User: My target is a bacterial DUF3791 domain-containing protein: MINRYIYKGQDITLDIIMKIEHVVRLIADQTQKPFDDCLYEFYQSKVYEALQKTGSLMWCESAEFIVDEFFREKRNENYNDNSK
My starting minibinder is: SLEKIEKVADKLVEEKLKGVHVPNEEDVEKKIRKLLKEVIEYLVKEGLIDLEEILGEPPESLEYVVDFMKFVSKLVKIIEKKLKKKKKKKKKKN

Predicted structure:
């Protein structure tokens, strides 16, 4: 069966999932928000989109790096948000 | 339900930890990741979970993803606790 999450012949599906868990746990710890809320927010981010695409190589980065990228995205949204 | 899957996973962790010796902290982290992978791969092979439901653009049900990720996080802590208990027994009970 063909798996969408193959990189150089290796199935990295679980590696991505374990990374997501670690990243969201760090976000929850740093923001003091419930894990559930942080997971919902993360799954709607462009960082998640990149993380689950094998070619981005984001899944190779440390959880801390990915957390920093997530917070950068949130800051850019707030800076560029002109909606009232 | 995830509760039944958790019980299967706990039993599998106990079986795979039989005779395991962890002499240092770096080995603990590697053992946690290896064991977590083995447990989840077993659950996938048995048809109890489908990892494609956890990833995607977007996943079909974020409620299921939340439940699953809480299960993964719980598994990590269970494995860590069991491995560190074996180390701490030798050093903490002076």
């Amino acid at each position: 069966m063909i798996n969408r999450y193959i990189y150089k012949g290796q199935d990295i599906t679980l590696d991505i999932i374990m990374k997501i868990e670690h990243v969201v746990r760090l976000i929850a710890d740093q923001t003091q928000k419930p894990f559930d809320d942080c997971l919902y927010e993360f799954y709607q981010s462009k960082v998640y989109e990149a993380l689950q695409k094998t070619g981005s190589l984001m899944w190779c980065e440390s959880a801390e790096f990915i957390v920093d990228e997530f917070f950068r995205e949130k800051r850019n949204e707030n800076y560029n948000d002109n909606s009232k | 339900s995830l509760e039944k899957i958790e019980k299967v996973a706990d039993k599998l962790v106990e079986e795979k930890l039989k005779g395991v010796h962890v002499p240092n902290e770096e080995d603990v982290e590697k053992k946690i990741r290896k064991l977590l992978k083995e447990v989840i791969e077993y659950l996938v092979k048995e048809g109890l979970i489908d990892l494609e439901e956890i990833l995607g653009e977007p996943p079909e049900s974020l409620e299921y993803v939340v439940d699953f990720m809480k299960f993964v996080s719980k598994l990590v802590k269970i494995i860590e606790k069991k491995l560190k208990k074996k180390k701490k027994k030798k050093k903490k009970k002076n």
How does it sit?

Advisor: Binder helix 2 covers target Leu14 and Met18, the following loop lies over target Ile17, and helix 3 sets Met69 among target Ile17, Ile20, Glu21, Phe35 and Leu39. All structures and outcomes here are computed, so experiments might disagree. Each design edits the template, meaning the best binder so far.

User: Lys37 pairs with target Asp15, Gly56's backbone bonds to target Tyr48, and Leu62 touches target Tyr40 and Tyr43. Would p.Lys37Glu/p.Gly56Val/p.Leu62Phe bind better or worse than the template?

Advisor: Worse, by prediction. Phe62 adds target Leu39, but Glu37 loses target Asp15 and Met18. Reversing the charge beside an acid probably hurts.

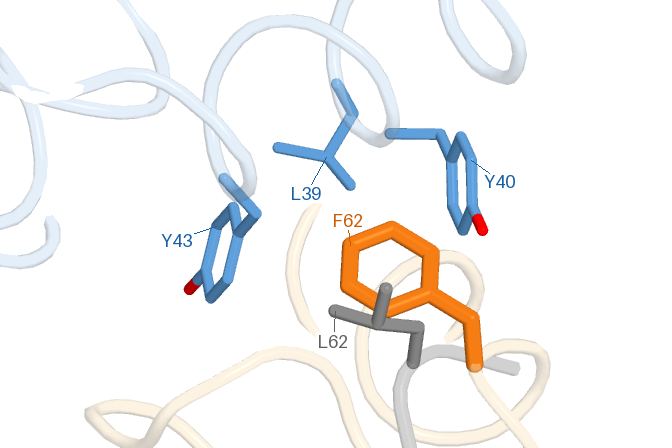
Edit p.Leu62Phe, old side chain gray and new orange, with target Leu39, Tyr40 and Tyr43 in blue. Dashes in these pictures mark polar contacts in a single prediction; a bond that most other predictions lack is treated as absent in the text.

User: Ile40 touches target Leu14, and Val72 target Glu21. Does p.Ile40Val/p.Val72Asn hold on as well?

Advisor: No, its predicted hold is far weaker. Val40 keeps its contact, while Asn72 only grazes the target, suggesting that a polar amide replaces valine's packing poorly.

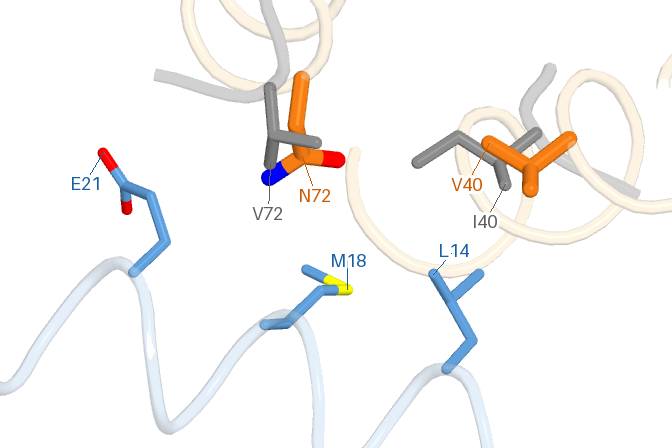
Edits p.Val72Asn/p.Ile40Val with target Leu14, Met18 and Glu21.

User: Leu55 rests on target Tyr5, Ile16 and Ile17, beside binder Gly56's backbone bond. Would p.Leu55Trp/p.Gly56Met make a poorer binder?

Advisor: Yes, a poorer one is expected. Trp55 reaches target Arg4 but leaves Ile16, and Met56 loses the bond. The added bulk may unseat the loop.

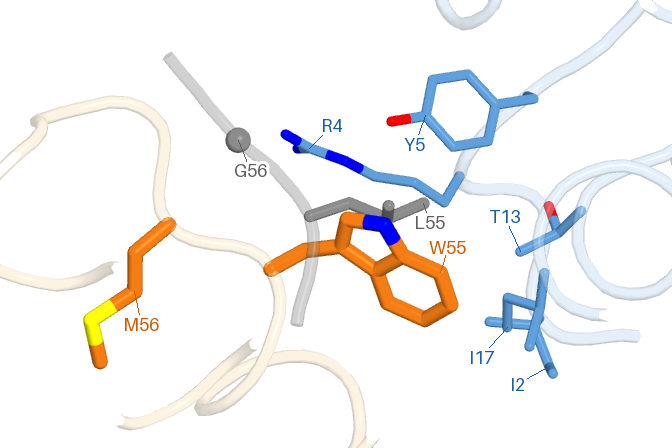
Edits p.Leu55Trp/p.Gly56Met, old binder overlaid on the new pose, with target Arg4, Tyr5 and Ile17.

User: Arg33 touches target Met18, Met69 fills its largely hydrophobic site, and Ser73 hydrogen-bonds to target Glu21. Should I worry about p.Arg33Ile/p.Met69Arg/p.Ser73His?

Advisor: Yes, binding is predicted to worsen greatly. No reliable placement emerges, so contacts cannot explain it, though burying Arg69's charge is a plausible cause.

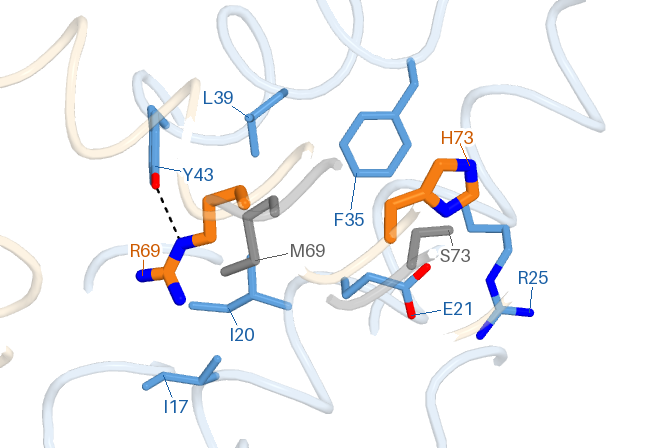
Edits p.Met69Arg/p.Ser73His with target Ile17, Ile20, Glu21 and Phe35.

User: Val65 touches target Tyr43, and Val66 target Asp36 and Leu39. Changing them with Leu55, is p.Leu55Phe/p.Val65Thr/p.Val66Ala better or worse?

Advisor: Worse, in the model. Phe55 reaches target Ile20, but binder Leu51 and Ile54 leave target Ile17, and little Ala66 makes scant contact. Lost packing probably outweighs the gains.

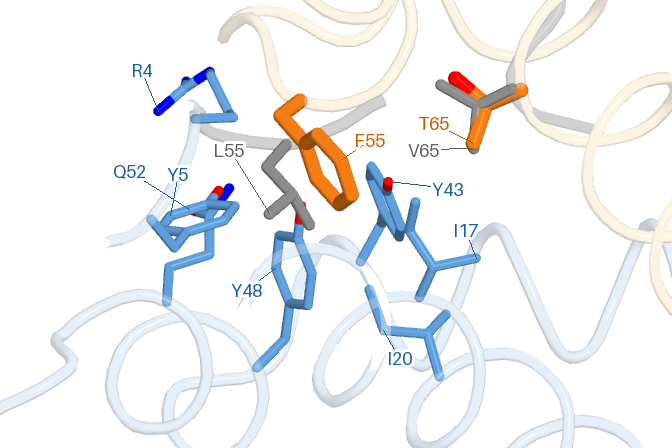
Edits p.Leu55Phe/p.Val65Thr with target Tyr5, Ile17, Ile20 and Tyr43.

User: Glu41 and Glu52 only brush the target, unlike Leu55 and Val72. Does p.Glu41Asp/p.Glu52Asp/p.Leu55Tyr/p.Val72Leu hold on as well?

Advisor: No, it is predicted to hold far less well. Asp52 reaches the target's N-terminus, Tyr55 misses target Ile16, and binder Glu57 loses its hydrogen bond. An aromatic ring may again fit the loop badly.

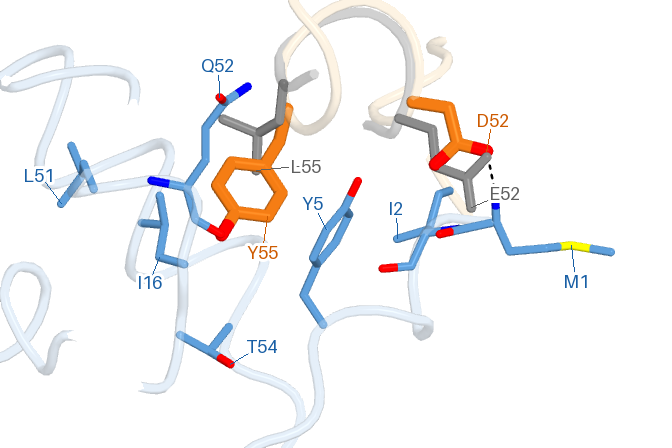
Edits p.Leu55Tyr/p.Glu52Asp with target Met1, Ile2, Tyr5 and Ile16.

User: Leu36 and Lys37 touch target Met18, while Leu51 and Met69 share target Ile17. Suppose p.Leu36Ser/p.Lys37Asp/p.Leu51Ala/p.Met69Arg were present. Is that design poorer?

Advisor: Yes, far poorer by prediction, with no trustworthy pose to inspect. Stripped hydrophobic surface and misplaced charges could both contribute.

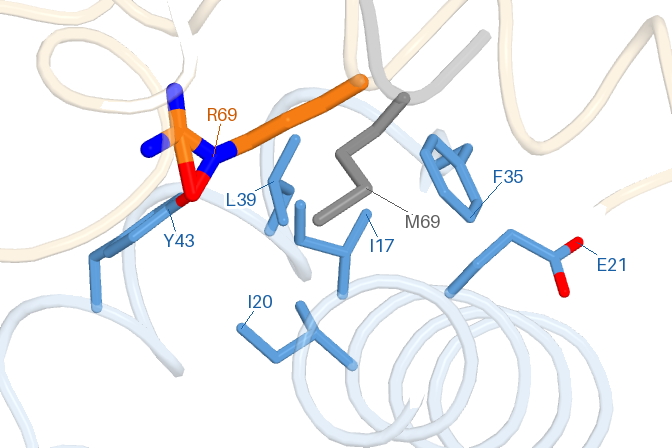
Edit p.Met69Arg with target Ile17, Ile20, Phe35 and Leu39.

User: Leu62 meets target Tyr40 and Tyr43, and Ser73 bonds to target Glu21. Might p.Leu62Phe/p.Ser73Asn wreck binding?

Advisor: No, it is expected to enhance it, and this becomes the template. Phe62 keeps both tyrosines, while Asn73 keeps the bond and adds target Phe35. Aromatic packing, the amide's longer reach, or both may help.

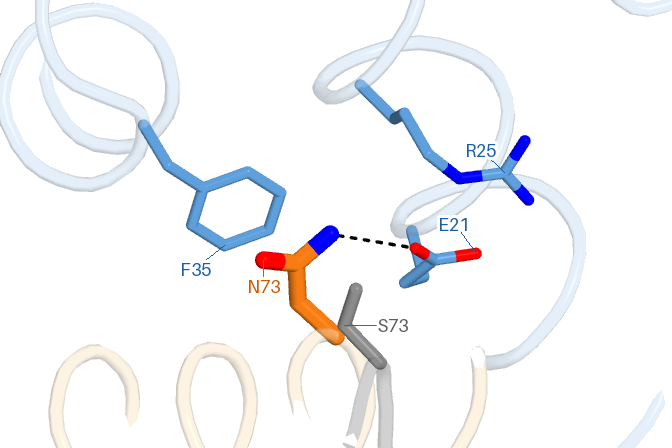
Edit p.Ser73Asn with target Glu21, Arg25 and Phe35.

User: Glu57 bonds to target Gln52 and Val66 touches target Leu39, while binder Ile78 and Lys87 lack steady contacts. Is p.Glu57Asp/p.Val66Leu/p.Ile78Leu/p.Lys87Leu better or worse?

Advisor: Better, as modelled, so all these edits carry forward. The larger Leu66 adds target Asp36, perhaps offsetting Asp57's lost bond and its nearness to like-charged target Glu49.

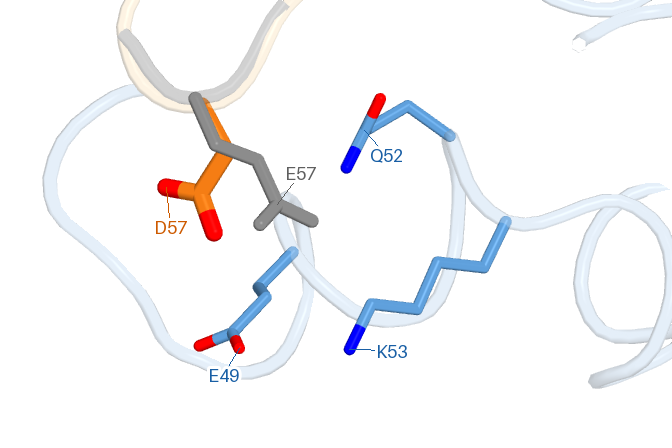
Edit p.Glu57Asp with target Glu49, Gln52 and Lys53.

User: Leu36 touches target Met18, Lys37 target Asp15, and Glu41 target Leu14. Does p.Leu36Glu/p.Lys37Leu/p.Glu41Val still hold as well?

Advisor: No, the computed hold is much weaker. Leu37 forfeits the salt bridge, Val41 hardly reaches, and Glu36 lies near target Glu21. This acidic stretch probably disfavors a nearby negative charge.

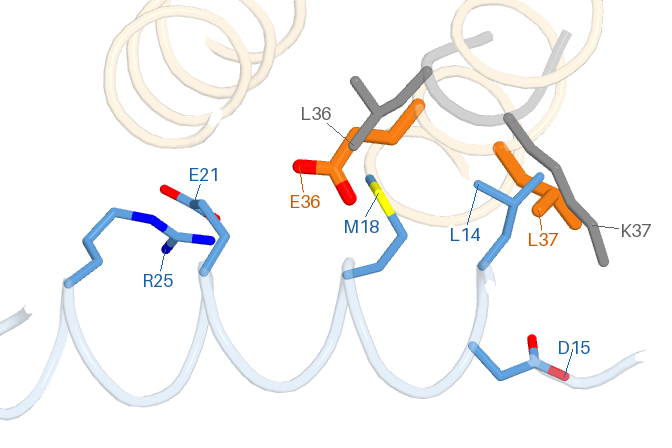
Edits p.Lys37Leu/p.Leu36Glu with target Leu14, Asp15, Met18 and Glu21.

User: Asp57 neighbors target Glu49, and Leu66 and Met69 share target Leu39. Would p.Asp57Leu/p.Leu66Ser/p.Met69Gln be poorer?

Advisor: Yes, much poorer in prediction. Gln69 loses target Ile17 and Glu21, Ser66 scarcely makes contact, and the loop drops backbone bonds. Polar replacements likely undermine helix 3's hydrophobic packing.

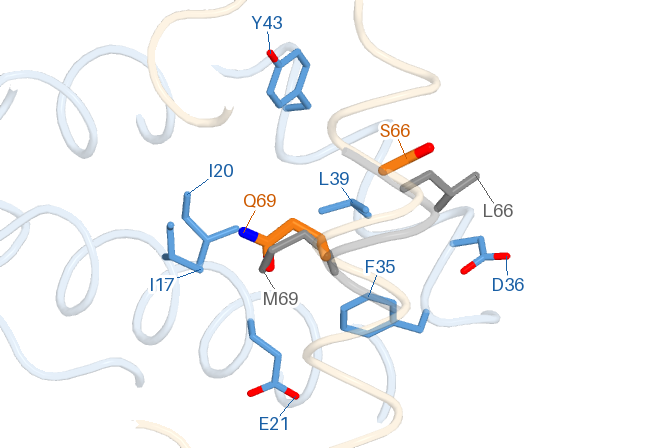
Edits p.Met69Gln/p.Leu66Ser with target Ile17, Ile20, Asp36 and Leu39.

User: Pro59 and Phe62 both lean on target Tyr43. Should p.Pro59Gln/p.Phe62Leu worry me?

Advisor: Yes, binding is predicted to worsen. Gln59 has no lasting contact and Leu62 retains only target Tyr40. Uncovering target Tyr43 is the likely cost.

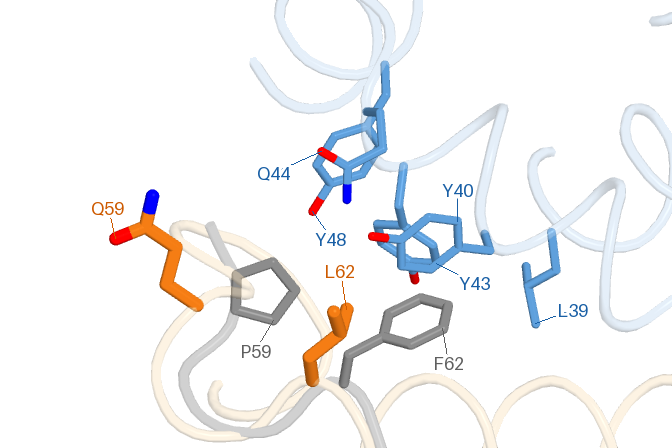
Edits p.Phe62Leu/p.Pro59Gln with target Leu39, Tyr40 and Tyr43.

User: Leu51 covers target Thr13, Leu14 and Ile17, while binder Leu66 and Lys70 meet target Asp36. Is p.Leu51Met/p.Leu66Met/p.Lys70Arg better or worse?

Advisor: Neither; predicted binding is about the same, and the template stays. Met51 covers the same patch and Arg70 preserves the salt bridge, so similar chemistry seems sufficient.

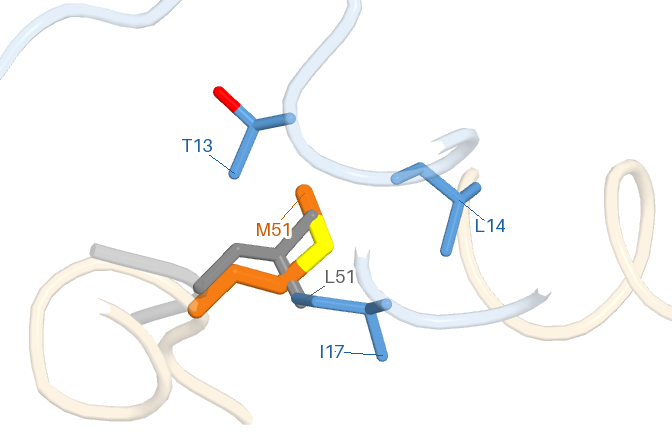
Edit p.Leu51Met with target Thr13, Leu14 and Ile17.

User: Arg33 touches target Met18, while Glu41 and Leu51 share target Leu14. Does p.Arg33Glu/p.Glu41Leu/p.Leu51Asn hold on as well?

Advisor: Yes, about as well in the model, leaving the template unchanged. Glu33 and Asn51 nearly let go. Their positions may matter little, or Leu41's packing on target Leu14 may compensate.

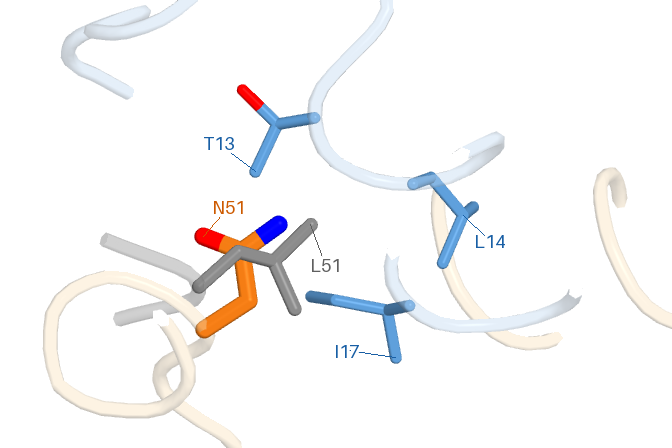
Edit p.Leu51Asn with target Thr13, Leu14 and Ile17.

User: Leu55, Asp57, Pro59 and Asn73 lie by target Ile16, Glu49, Tyr43 and Glu21, respectively. Would p.Leu55Val/p.Asp57Asn/p.Pro59Met/p.Asn73His give a poorer design?

Advisor: Yes, a poorer one is predicted. His73 keeps the hydrogen bond, but Val55 misses target Ile16, binder Met59 disengages, and backbone bonds to target Tyr43 and Tyr48 vanish. A looser loop is probably responsible.

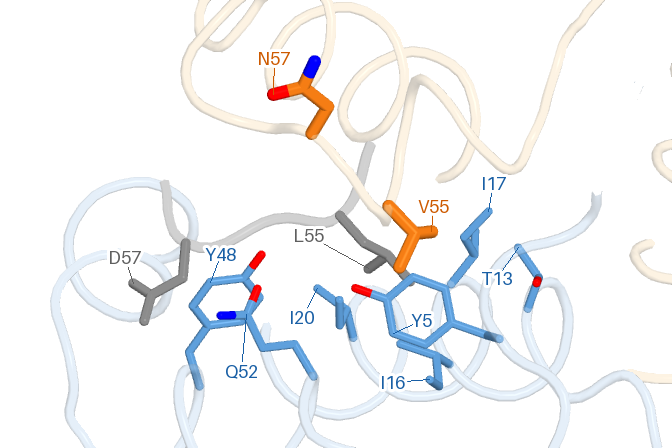
Edits p.Leu55Val/p.Asp57Asn with target Tyr5, Ile16, Ile17 and Tyr48.

User: Binder Leu2, Ile32 and Ser61 make no lasting target contact. Could p.Leu2Met/p.Ile32Val/p.Ser61Asp wreck binding?

Advisor: No, predicted binding improves, making this the template. The new residues also stay off the target, so contacts don't explain the gain.

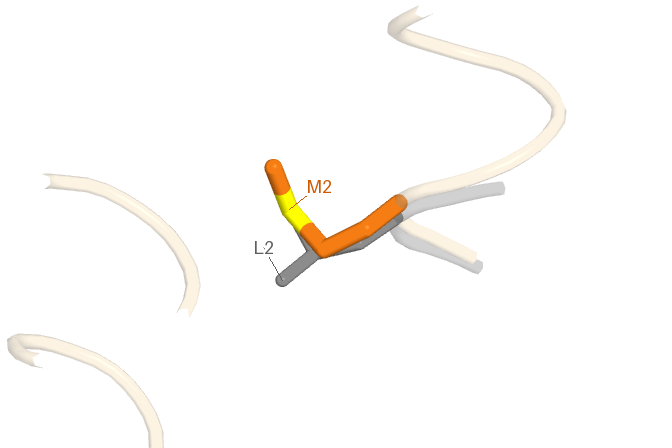
Edit p.Leu2Met, with no target residue near enough to draw.

User: Glu52 and Gly56 meet target Tyr5, and Met69 occupies its usual site. Is p.Glu52Ile/p.Gly56Tyr/p.Met69His better or worse?

Advisor: Far worse, by prediction, and the binder shifts. Ile52 disengages, Tyr56 loses glycine's backbone bonds, and His69 loses target Glu21. Rigid rings may suit neither the loop nor methionine's site.

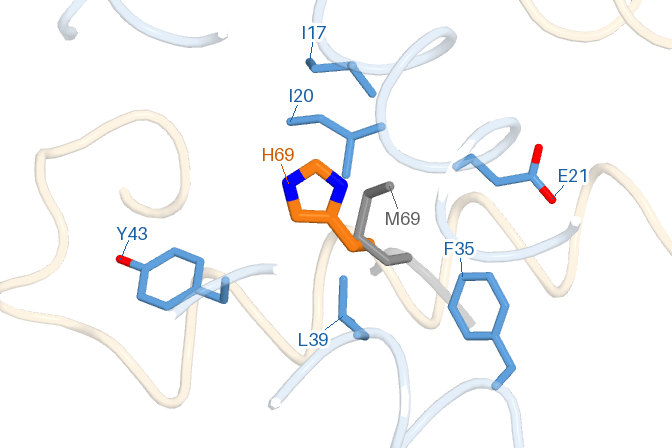
Edit p.Met69His with target Ile17, Ile20, Glu21 and Leu39.

User: Ile40 and Leu51 touch target Leu14, Leu55 touches target Ile16, and Asp57 neighbors target Glu49. Does p.Ile40Arg/p.Leu51Met/p.Leu55Tyr/p.Asp57Gly hold as well?

Advisor: No, its modelled hold is far weaker. Arg40 trades its packing for a salt bridge to target Asp11, Met51 disengages, Tyr55 misses target Ile16, and Arg33 replaces Lys37 at target Asp15. New charge pairs apparently cannot make up for the lost packing.

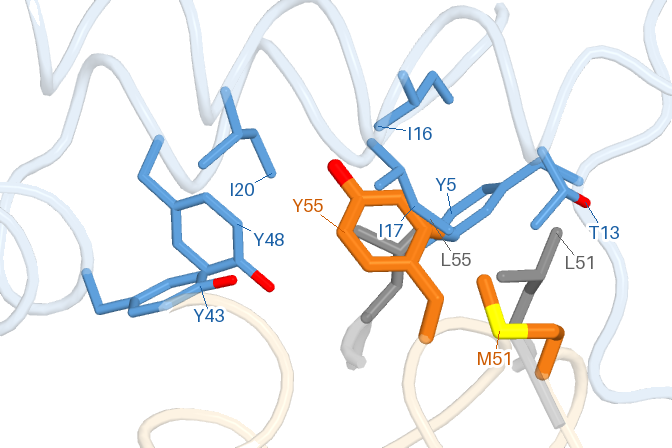
Edits p.Leu55Tyr/p.Leu51Met with target Tyr5, Thr13, Ile16 and Ile17.

User: Which design is best overall, and what does this target want?

Advisor: The best carries p.Leu2Met/p.Ile32Val/p.Glu57Asp/p.Ser61Asp/p.Leu62Phe/p.Val66Leu/p.Ser73Asn/p.Ile78Leu/p.Lys87Leu. It has a confidently modelled interface and is predicted to bind far better than the start: SMEKIEKVADKLVEEKLKGVHVPNEEDVEKKVRKLLKEVIEYLVKEGLIDLEEILGDPPEDFEYVLDFMKFVNKLVKLIEKKLKKKLKKKKKKN

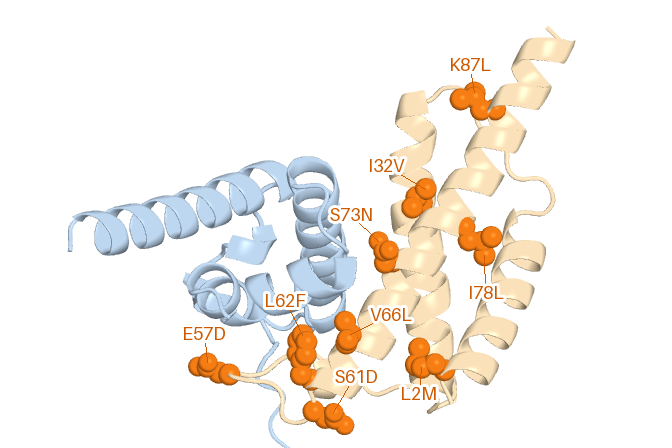
The final complex, target pale blue and binder pale orange, with side chains changed from the start as orange spheres.

Advisor: Because edits came in groups, individual roles remain inferences. On binder helix 3, the predictions favor flexible, nonpolar Met69 against target Ile17, Ile20 and Leu39, an aromatic at 62 against target Tyr40 and Tyr43, and a sizeable hydrophobic residue at 66. They also favor a positive charge at 70 for target Asp36 and a hydrogen-bond donor at 73 for target Glu21.

On helix 2, they favor hydrophobic Leu36 and Ile40, with Lys37 facing target Asp15. In the loop, they favor Leu55, Gly56 and Pro59, with backbone bonds to the target intact, while binder positions 33 and 51 look more forgiving. They disfavor charged or polar residues at 69, acids at 36 or 37, aromatics at 55, and added bulk at 56.